User: I'd like to understand the surface this binder covers. The target is an ArsR-family transcriptional regulator from Pyrobaculum, and the binder is a 66-residue, three-helix minibinder.
Target sequence: MARAKSATSLSDPRRAEILKLIEENGPLTQSQIAKAMGMTWGQVQWHLYVLERDRKVRRVVKDGVTYYVSANASIDLLLE
Starting binder sequence: GSEEDLIELSEAEMEAVAKEVAKAFRAYEKNPGDESPMDKVVDMMDKYPDKQQEKIFDIAYKYLNS

The predicted pose of the binder on its target:
Amino acid sequence: MARAKSATSLSDPRRAEILKLIEENGPLTQSQIAKAMGMTWGQVQWHLYVLERDRKVRRVVKDGVTYYVSANASIDLLLE
Amino acid sequence: GSEEDLIELSEAEMEAVAKEVAKAFRAYEKNPGDESPMDKVVDMMDKYPDKQQEKIFDIAYKYLNS
């Protein structure tokens, strides 16, 4: 995985941990991630922005609540 | 975050910080290999209450979309 075009998105160990958390536990809200990681709101928002831009996570909105899921997660489970 | 060391901003100060956040977003979009502009503004915001950080990002997104 070294020095690939997208290496910057996962070069931060905290961002890599956020992705792992979402892959293992998703769907998660921004607040749930912040609590689990012990991070400020802005830190989590920035990491999620980068992960979403790099297509590692996706946003899903259900009943006005924004959740983050792994890019390969089944969206149908969230909408049931 | 610790409430004991937080710095509360006025609305004008939040808007000024939001402009810096928007600038950092634009710099990142031009050079995604360099996260230092965003690292700086996120580090600066660590001192503000989470609720203000959220509002600052909301304002910044408006600048990016306008």
């Amino acid at each position: 995985m070294a020095r690939a075009k997208s290496a910057t998105s996962l070069s931060d160990p905290r961002r890599a941990e956020i992705l792992k958390l979402i892959e293992e536990n998703g769907p998660l809200t921004q607040s749930q991630i912040a609590k689990a990681m012990g991070m400020t709101w802005g830190q989590v928002q920035w990491h999620l922005y980068v992960l979403e831009r790099d297509r590692k996570v996706r946003r899903v909105v259900k009943d006005g609540v924004t959740y983050y899921v792994s890019a390969n997660a089944s969206i149908d489970l969230l909408l049931e | 975050g610790s409430e004991e060391d937080l710095i509360e901003l006025s609305e004008a100060e939040m808007e000024a910080v939001a402009k810096e956040v928007a600038k950092a977003f634009r710099a990142y979009e031009k050079n995604p290999g360099d996260e230092s502009p965003m690292d700086k503004v996120v580090d600066m915001m660590d001192k503000y209450p989470d609720k203000q950080q959220e509002k600052i990002f909301d304002i910044a997104y408006k600048y990016l979309n306008s």
What does the binder meet on the target?

Model: Mostly one helical face, rich in aromatic and polar residues. The target's Trp41, Trp46 and Tyr49 offer broad rings, Thr40, Gln43 and Gln45 offer hydrogen-bonding groups, and Arg15 and Arg53 bring positive charge. In the starting model, binder helix 1 lies near Trp46, Tyr49 and Arg53, helix 2 near Arg15, Gln43 and Trp46, and helix 3 near Trp41, Gly42 and Gln45. Nobody has measured these affinities: the structures and the binding outcomes alike are computed predictions.

User: Start with helix 2 of the binder. What happens with leucine in place of Glu35?

Model: Computed binding goes down sharply against the starting design, which remains the running best. Glu35 forms a salt bridge with the target's Arg15. Leucine has no charge to offer that arginine, which probably matters here. The variant has no reliable modelled pose, so its new contacts can't be read.

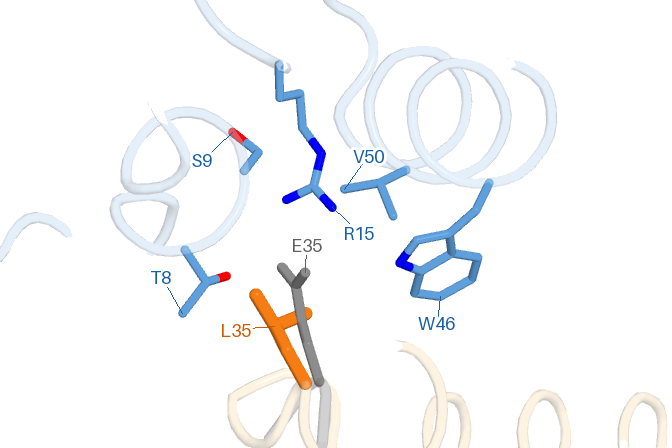
Leucine in place of binder Glu35, laid onto the earlier design's pose, near target residues Arg15 and Trp46 (old side chain gray, new one orange, target residues blue). Dashes in these pictures mark polar contacts in a single prediction; the text counts only contacts that most of the models share.

User: And a small side chain, alanine in place of Glu35?

Model: This edit is also expected to reduce affinity by a large margin, so Glu35 stays. The salt bridge to the target's Arg15 is again what the edit removes, and again the model gives no trustworthy pose. A bulky and a tiny uncharged residue both fail in the predictions, which suggests that the lost charge matters more than size.

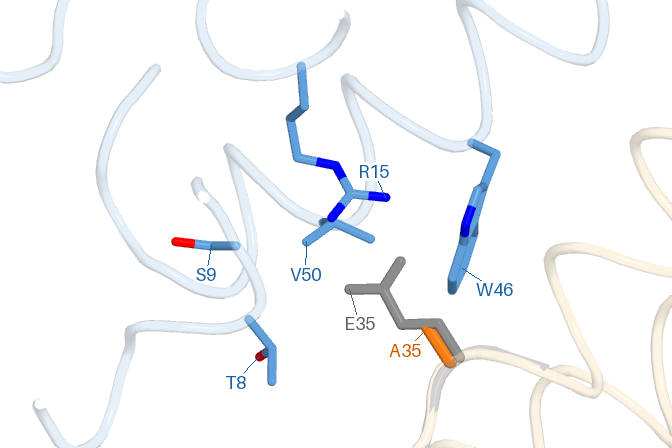
Alanine in place of binder Glu35, laid onto the earlier design's pose, near target residues Arg15 and Trp46.

User: Over on helix 3, what does lysine in place of Glu54 do?

Model: It is predicted to boost binding, and the variant becomes the running best, so Lys54 is carried forward. Glutamate rests against the target's Trp41, and lysine does the same, so the listed contacts don't explain the gain. One possible reason is that a positive charge sits more favourably beside an aromatic ring than a negative one does.

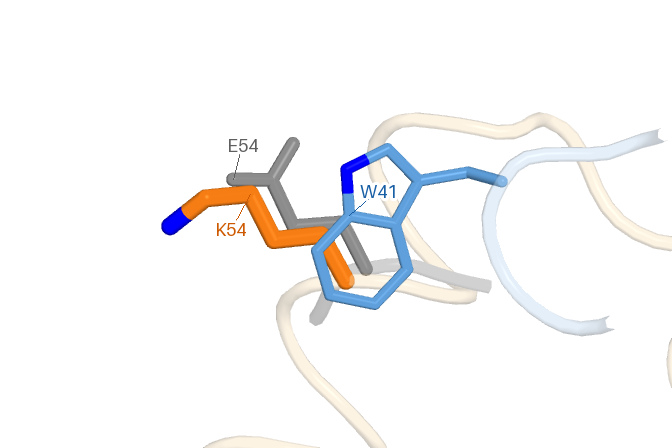
Lysine in place of binder Glu54, beside target residue Trp41.

User: Near the end of that helix, how about phenylalanine in place of Tyr61?

Model: The predicted effect is close to neutral, and the running best keeps Tyr61. The tyrosine hydrogen-bonds to the target's Gln45 and also lies against it. Phenylalanine loses the hydrogen bond but still touches Gln45 and adds contact with the target's Tyr49. The extra ring contact may offset the lost polar one.

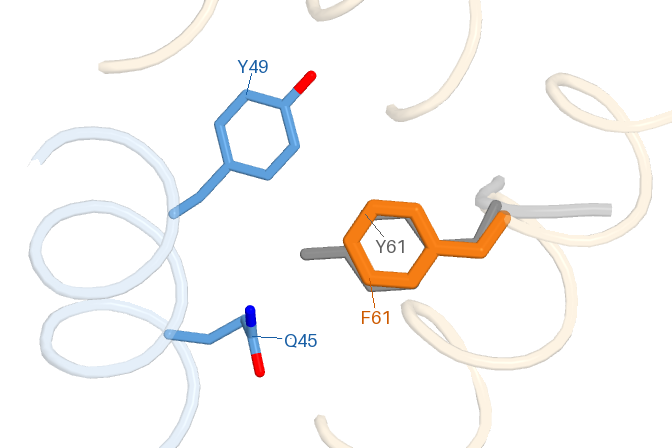
Phenylalanine in place of binder Tyr61, near target residues Gln45 and Tyr49.

User: Now two edits together on helix 2: isoleucine in place of Val41 and asparagine in place of Asp46?

Model: Computed binding goes down, and by a lot, so neither edit is kept. Val41 has no steady contact with the target, before or after. Asp46 hydrogen-bonds to the target's Thr40 and Gln43, whereas asparagine holds only Thr40. The modelled pose also shifts: the binder's Phe57 gains Trp46, while its Tyr28 loses Trp46, Tyr49 and Arg53. Losing the negative charge at 46 may contribute, but the pair can't be separated.

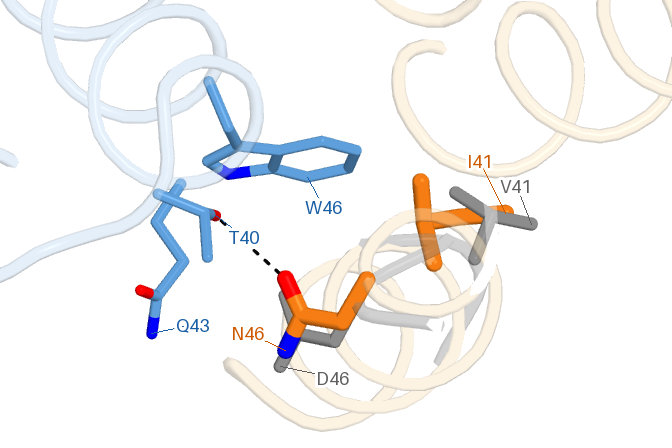
Isoleucine in place of binder Val41 and asparagine in place of Asp46, near target residues Thr40, Gln43 and Trp46.

User: What about leucine in place of Pro32, in the loop between helices 1 and 2, combined with glutamine in place of Tyr61?

Model: This pair is predicted to diminish binding greatly, and the running best stands. Pro32 touches the target's Arg53; leucine turns up against Thr8 instead. Glutamine at 61 gives up the hydrogen bond to Gln45 and rests on Tyr49. Elsewhere the binder's Glu35 gains a hydrogen bond to Trp46, but Tyr28 loses Arg53 and Val42 loses Trp46. Disturbing the loop may be part of the cost, though this variant can't show which edit matters more.

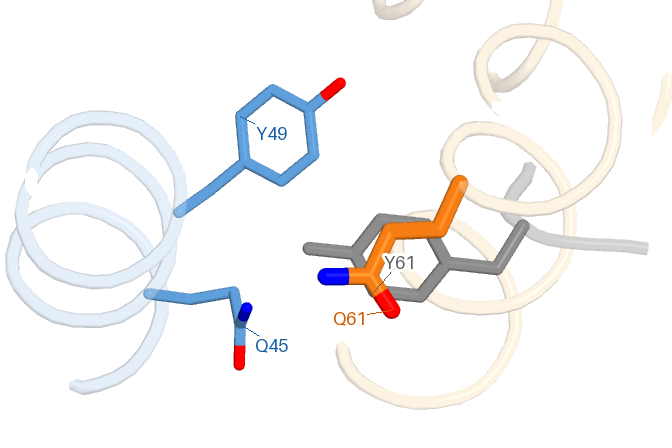
Glutamine in place of binder Tyr61, near target residues Gln45 and Tyr49.

User: Suppose the charge at 35 is kept but shortened, with aspartate in place of Glu35, along with proline in place of Asp50 on helix 3?

Model: The predicted effect is strongly negative, and both original residues remain. Glu35 pairs with the target's Arg15 and touches Trp46; Asp50 hydrogen-bonds to the backbone of Trp41 and lies against its side chain. No dependable pose emerges for the variant. Proline tends to disrupt helices, which may be enough to explain the drop, so this is no clean test of aspartate at 35.

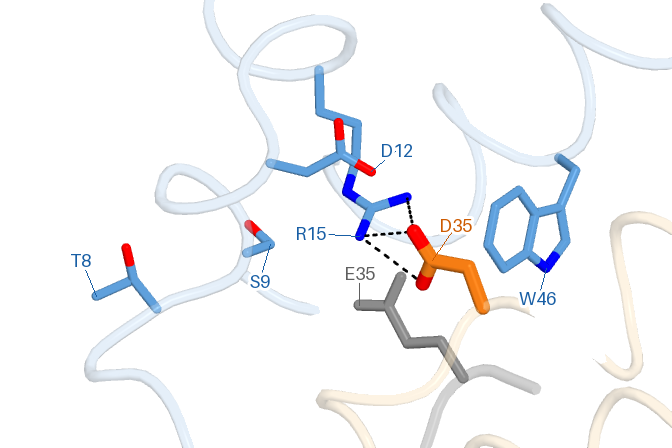
Aspartate in place of binder Glu35, near target residues Arg15, Asp12 and Trp46.

User: Still on helix 2, asparagine in place of Asp39?

Model: Computed binding hardly moves, and Asp39 stays in the running best. The aspartate has only marginal contact with the target's Trp46, whereas asparagine forms a hydrogen bond to it. Meanwhile the binder's Pro32 loses its contact with Arg53. The gain and the loss may roughly cancel.

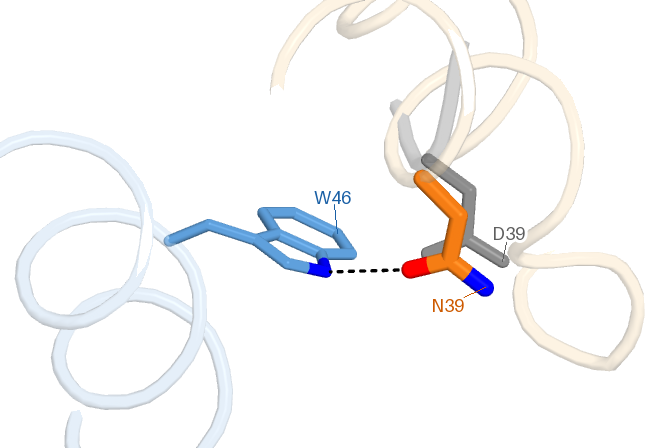
Asparagine in place of binder Asp39, near target residue Trp46.

User: Next, histidine in place of Tyr28 on helix 1, together with proline in place of Lys54 on helix 3?

Model: That pair is expected to reduce affinity severely, so neither edit goes forward. Tyr28 lies against the target's Trp46, Tyr49 and Arg53, and Lys54 covers Trp41. With both replaced, no pose can be relied on. Proline within helix 3 is a plausible cause, but histidine's share remains unknown.

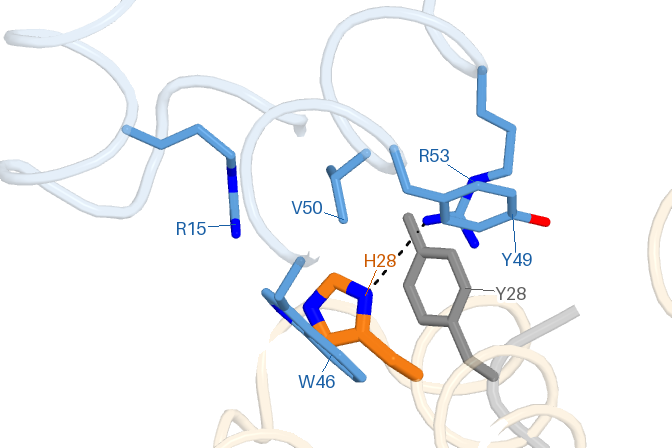
Histidine in place of binder Tyr28, near target residues Trp46, Tyr49 and Arg53.

User: What if the charge on helix 1 is reversed, with arginine in place of Glu29?

Model: Surprisingly little changes in the computed binding, and the running best keeps Glu29. The glutamate hydrogen-bonds to the target's Tyr49 and forms a salt bridge with Arg53. Arginine has only slight contact with either, and the binder's Pro32 also loses Arg53. These losses would suggest a penalty, so the contacts don't explain the result. This salt bridge may simply count for little in the prediction.

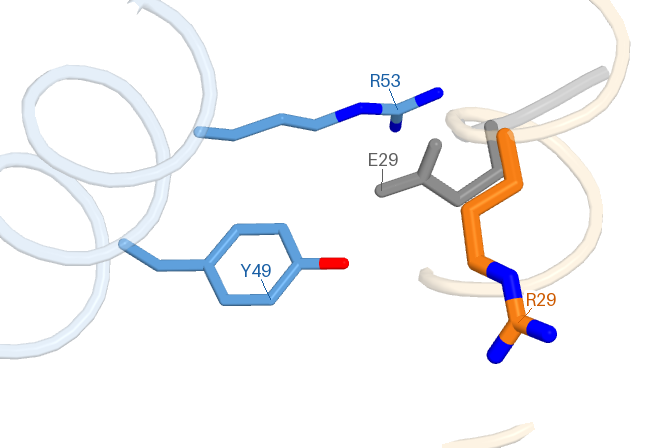
Arginine in place of binder Glu29, near target residues Tyr49 and Arg53.

User: At the start of helix 3, how do threonine in place of Pro49 and asparagine in place of Asp50 fare together?

Model: Computed binding goes down clearly, though not drastically, and neither edit is adopted. Pro49 sits in the loop without steady target contact, as does its replacement. Asparagine keeps both the hydrogen bond to the backbone of the target's Trp41 and the contact with its side chain. The contacts therefore don't account for the drop. Lost negative charge at 50 or a less rigid loop at 49 could each contribute.

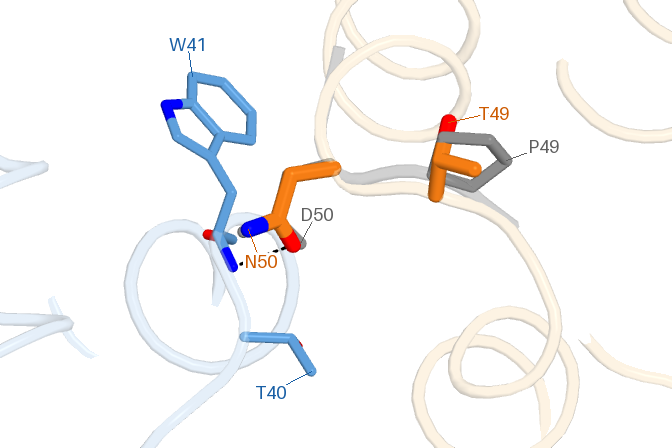
Threonine in place of binder Pro49 and asparagine in place of Asp50, near target residues Thr40 and Trp41.

User: Further along helix 3, leucine in place of Gln53?

Model: The predicted effect is negative and large; Gln53 stays. It hydrogen-bonds to the target's Thr40 and to the backbone of Gly42. Leucine can do neither and rests on Trp41 instead. The pose shifts as well, costing the binder's Asp46 its bond to Gln43, Asp50 its bond to the Trp41 backbone, and Pro32 its contact with Arg53. A greasy side chain probably can't satisfy this polar patch.

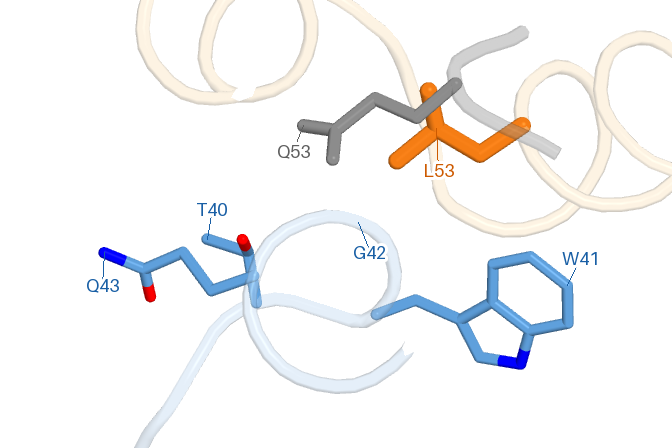
Leucine in place of binder Gln53, near target residues Thr40, Trp41 and Gly42.

User: Try a bigger ring, tryptophan in place of Tyr28, plus glutamate in place of Asp46?

Model: This variant is predicted to diminish binding, by a moderate amount, and the running best is unchanged. Tryptophan keeps the target's Trp46 and reaches Val50, but loses Tyr49 and Arg53. Glutamate at 46 touches Thr40 without either of aspartate's hydrogen bonds. The pose shifts: the binder's Glu35 now pairs with Arg14 and touches Asp12, and Phe25 gains Val50, while Glu29, Pro32 and Asp50 each lose a contact. Extra size at one or both positions may be what forces the move.

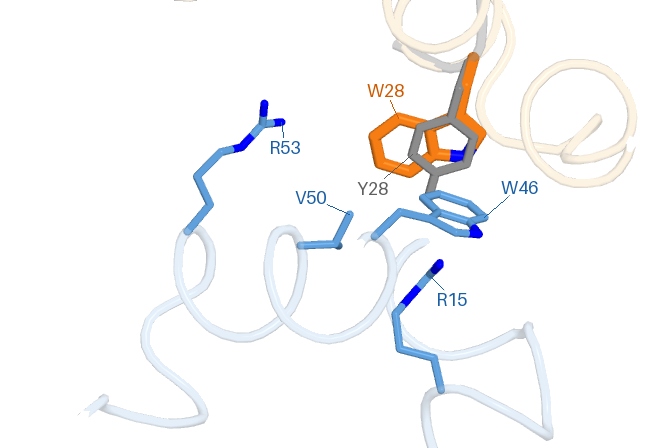
Tryptophan in place of binder Tyr28, with the old binder laid onto the new pose, near target residues Trp46, Val50 and Arg53.

User: And phenylalanine in place of Tyr28, with proline in place of Ser2 near the start of the chain?

Model: Computed binding goes up, so this variant becomes the running best, carrying Pro2 and Phe28 alongside Lys54. Phenylalanine lies against the same target residues as tyrosine did: Trp46, Tyr49 and Arg53. Position 2 has no steady target contact either way. Tyrosine's hydroxyl had no hydrogen bond to the target, so shedding it may help, but the two edits aren't tested apart.

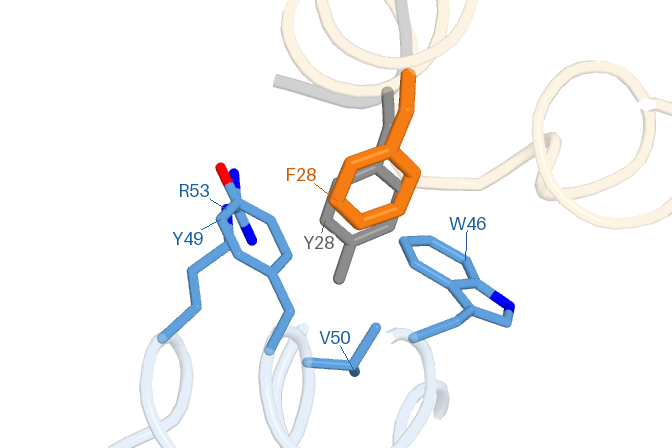
Phenylalanine in place of binder Tyr28, near target residues Trp46, Tyr49 and Arg53.

User: From there, leucine in place of Phe28 and threonine in place of Gln53?

Model: Together they are expected to reduce affinity heavily, and both are dropped. Leucine keeps the target's Trp46 but loses Tyr49 and Arg53. Threonine touches Trp41 and forms neither of glutamine's hydrogen bonds, to Thr40 and to the backbone of Gly42. The binder's Asp39 and Asp46 also lose hydrogen bonds, to Trp46 and Gln43 respectively. Both replacements are smaller, so lost reach is a fair inference, without saying which costs more.

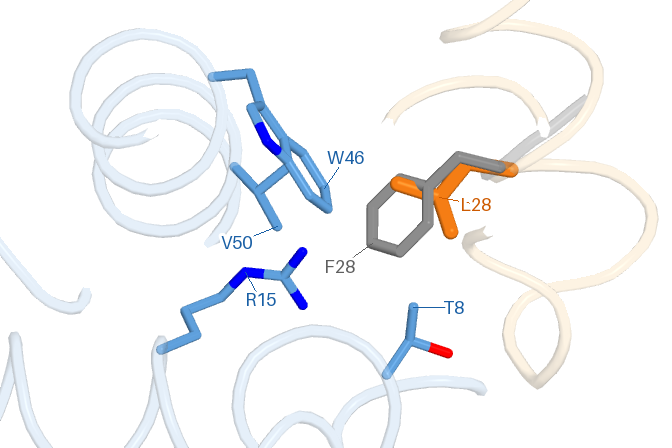
Leucine in place of binder Phe28, with the old binder laid onto the new pose, near target residues Arg15, Trp46 and Val50.

User: Now alanine in place of Lys30 on helix 1, and tryptophan in place of Phe57 on helix 3?

Model: The predicted effect is negative, to a moderate degree, and the running best holds. Lys30 has no steady contact with the target, and nor does alanine. Phe57 touches the target's Trp41, Gly42 and Gln45; tryptophan gives up Gly42 for Trp46. The binder's Phe28 loses Tyr49, Gln53 loses its bond to Thr40, and Tyr61 its contact with Gln45. The larger ring may crowd its neighbours, although this pair alone can't prove it.

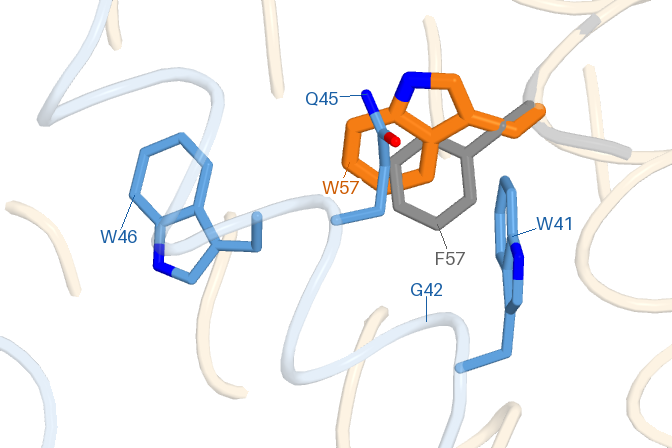
Tryptophan in place of binder Phe57, near target residues Trp41, Gly42, Gln45 and Trp46.

User: Back at the loop, methionine in place of Pro32 on its own?

Model: A large fall in computed binding follows, so Pro32 stays. Its contact with the target's Arg53 disappears, and methionine finds no steady partner. The binder's Asp39 and Val42 lose Trp46, and Tyr61 loses Gln45. Proline is rigid and methionine flexible, so the loop may no longer hold the helices as well.

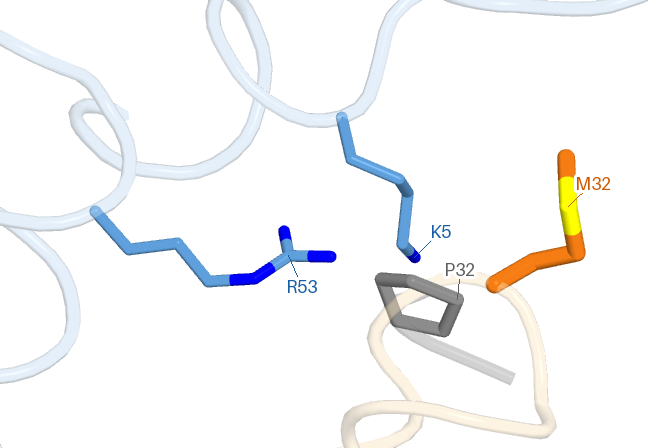
Methionine in place of binder Pro32, near target residues Lys5 and Arg53.

User: What about two alanines, in place of Lys30 and Asn31, where helix 1 runs into the loop?

Model: Computed binding stays about level, and the running best keeps the original pair. Neither residue has steady target contact before or after, which fits the small effect.

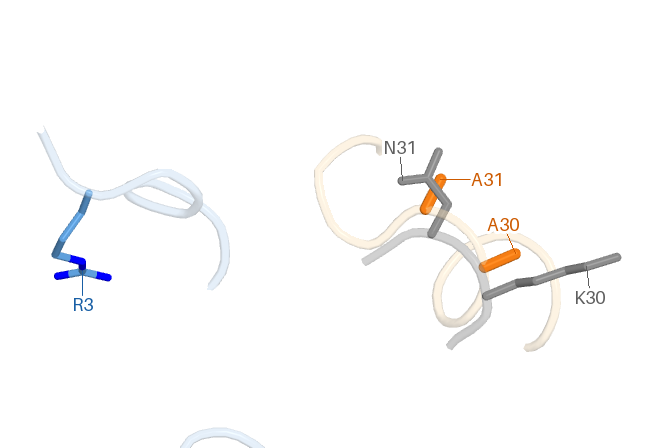
Alanines in place of binder Lys30 and Asn31, near target residue Arg3.

User: Finally, tryptophan in place of Phe57, without any other edit?

Model: It is still predicted to diminish binding, again moderately, so Phe57 stays. Tryptophan again swaps the target's Gly42 for Trp46. This time the binder's Phe25 loses Trp46, and Glu29 loses its hydrogen bond to Tyr49 and its salt bridge with Arg53. Tryptophan alone is enough for a drop, and its extra bulk is the likeliest reason.

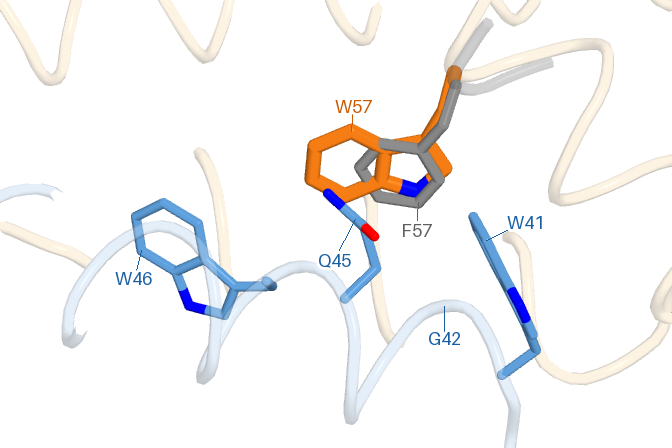
Tryptophan in place of binder Phe57 as a single edit, near target residues Trp41, Gly42, Gln45 and Trp46.

User: So which design ends up best overall?

Model: The one with Pro2, Phe28 and Lys54 in place of Ser2, Tyr28 and Glu54. Its predicted improvement over the starting design is large, and its modelled interface is confident.
Final binder sequence: GPEEDLIELSEAEMEAVAKEVAKAFRAFEKNPGDESPMDKVVDMMDKYPDKQQKKIFDIAYKYLNS

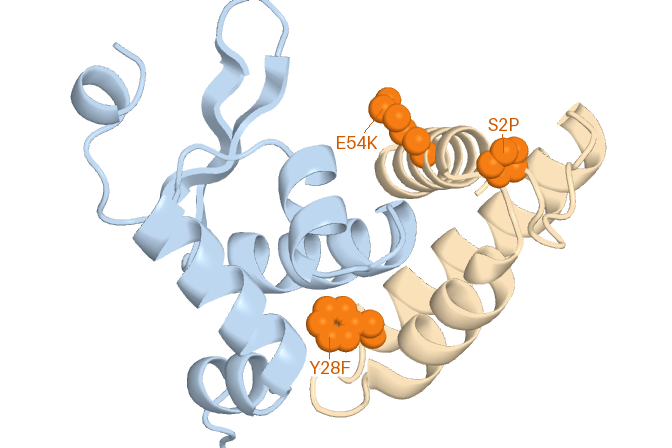
The whole final complex, target pale blue and binder pale orange, with the side chains that differ from the start, at positions 2, 28 and 54, as orange spheres.

User: What does this target want from a binder, then?

Model: The predictions favor a negative charge at binder position 35, facing the target's Arg15: leucine and alanine both fail there, while aspartate remains untested on its own. At 53 they favor glutamine, a polar side chain that reaches Thr40 and the Gly42 backbone; leucine alone costs a lot, and threonine falls in a pair.

For the target's aromatic surface, they favor phenylalanine at 57, where tryptophan is too much, and probably at 28, though every edit there came with another. Lysine suits 54, beside Trp41. Aspartate at 46, bonded to Thr40 and Gln43, looks worth keeping, but its replacements were also tested only in pairs.

Pro32 deserves protection, since methionine alone is costly. Avoid proline at 50 or 54 within helix 3, with the caution that both came in pairs. There is more freedom at 29, 39 and 61, where arginine, asparagine and phenylalanine respectively change little, and at 30 and 31, which tolerate alanine. A visible contact, even a salt bridge, isn't always one the predicted binding depends on.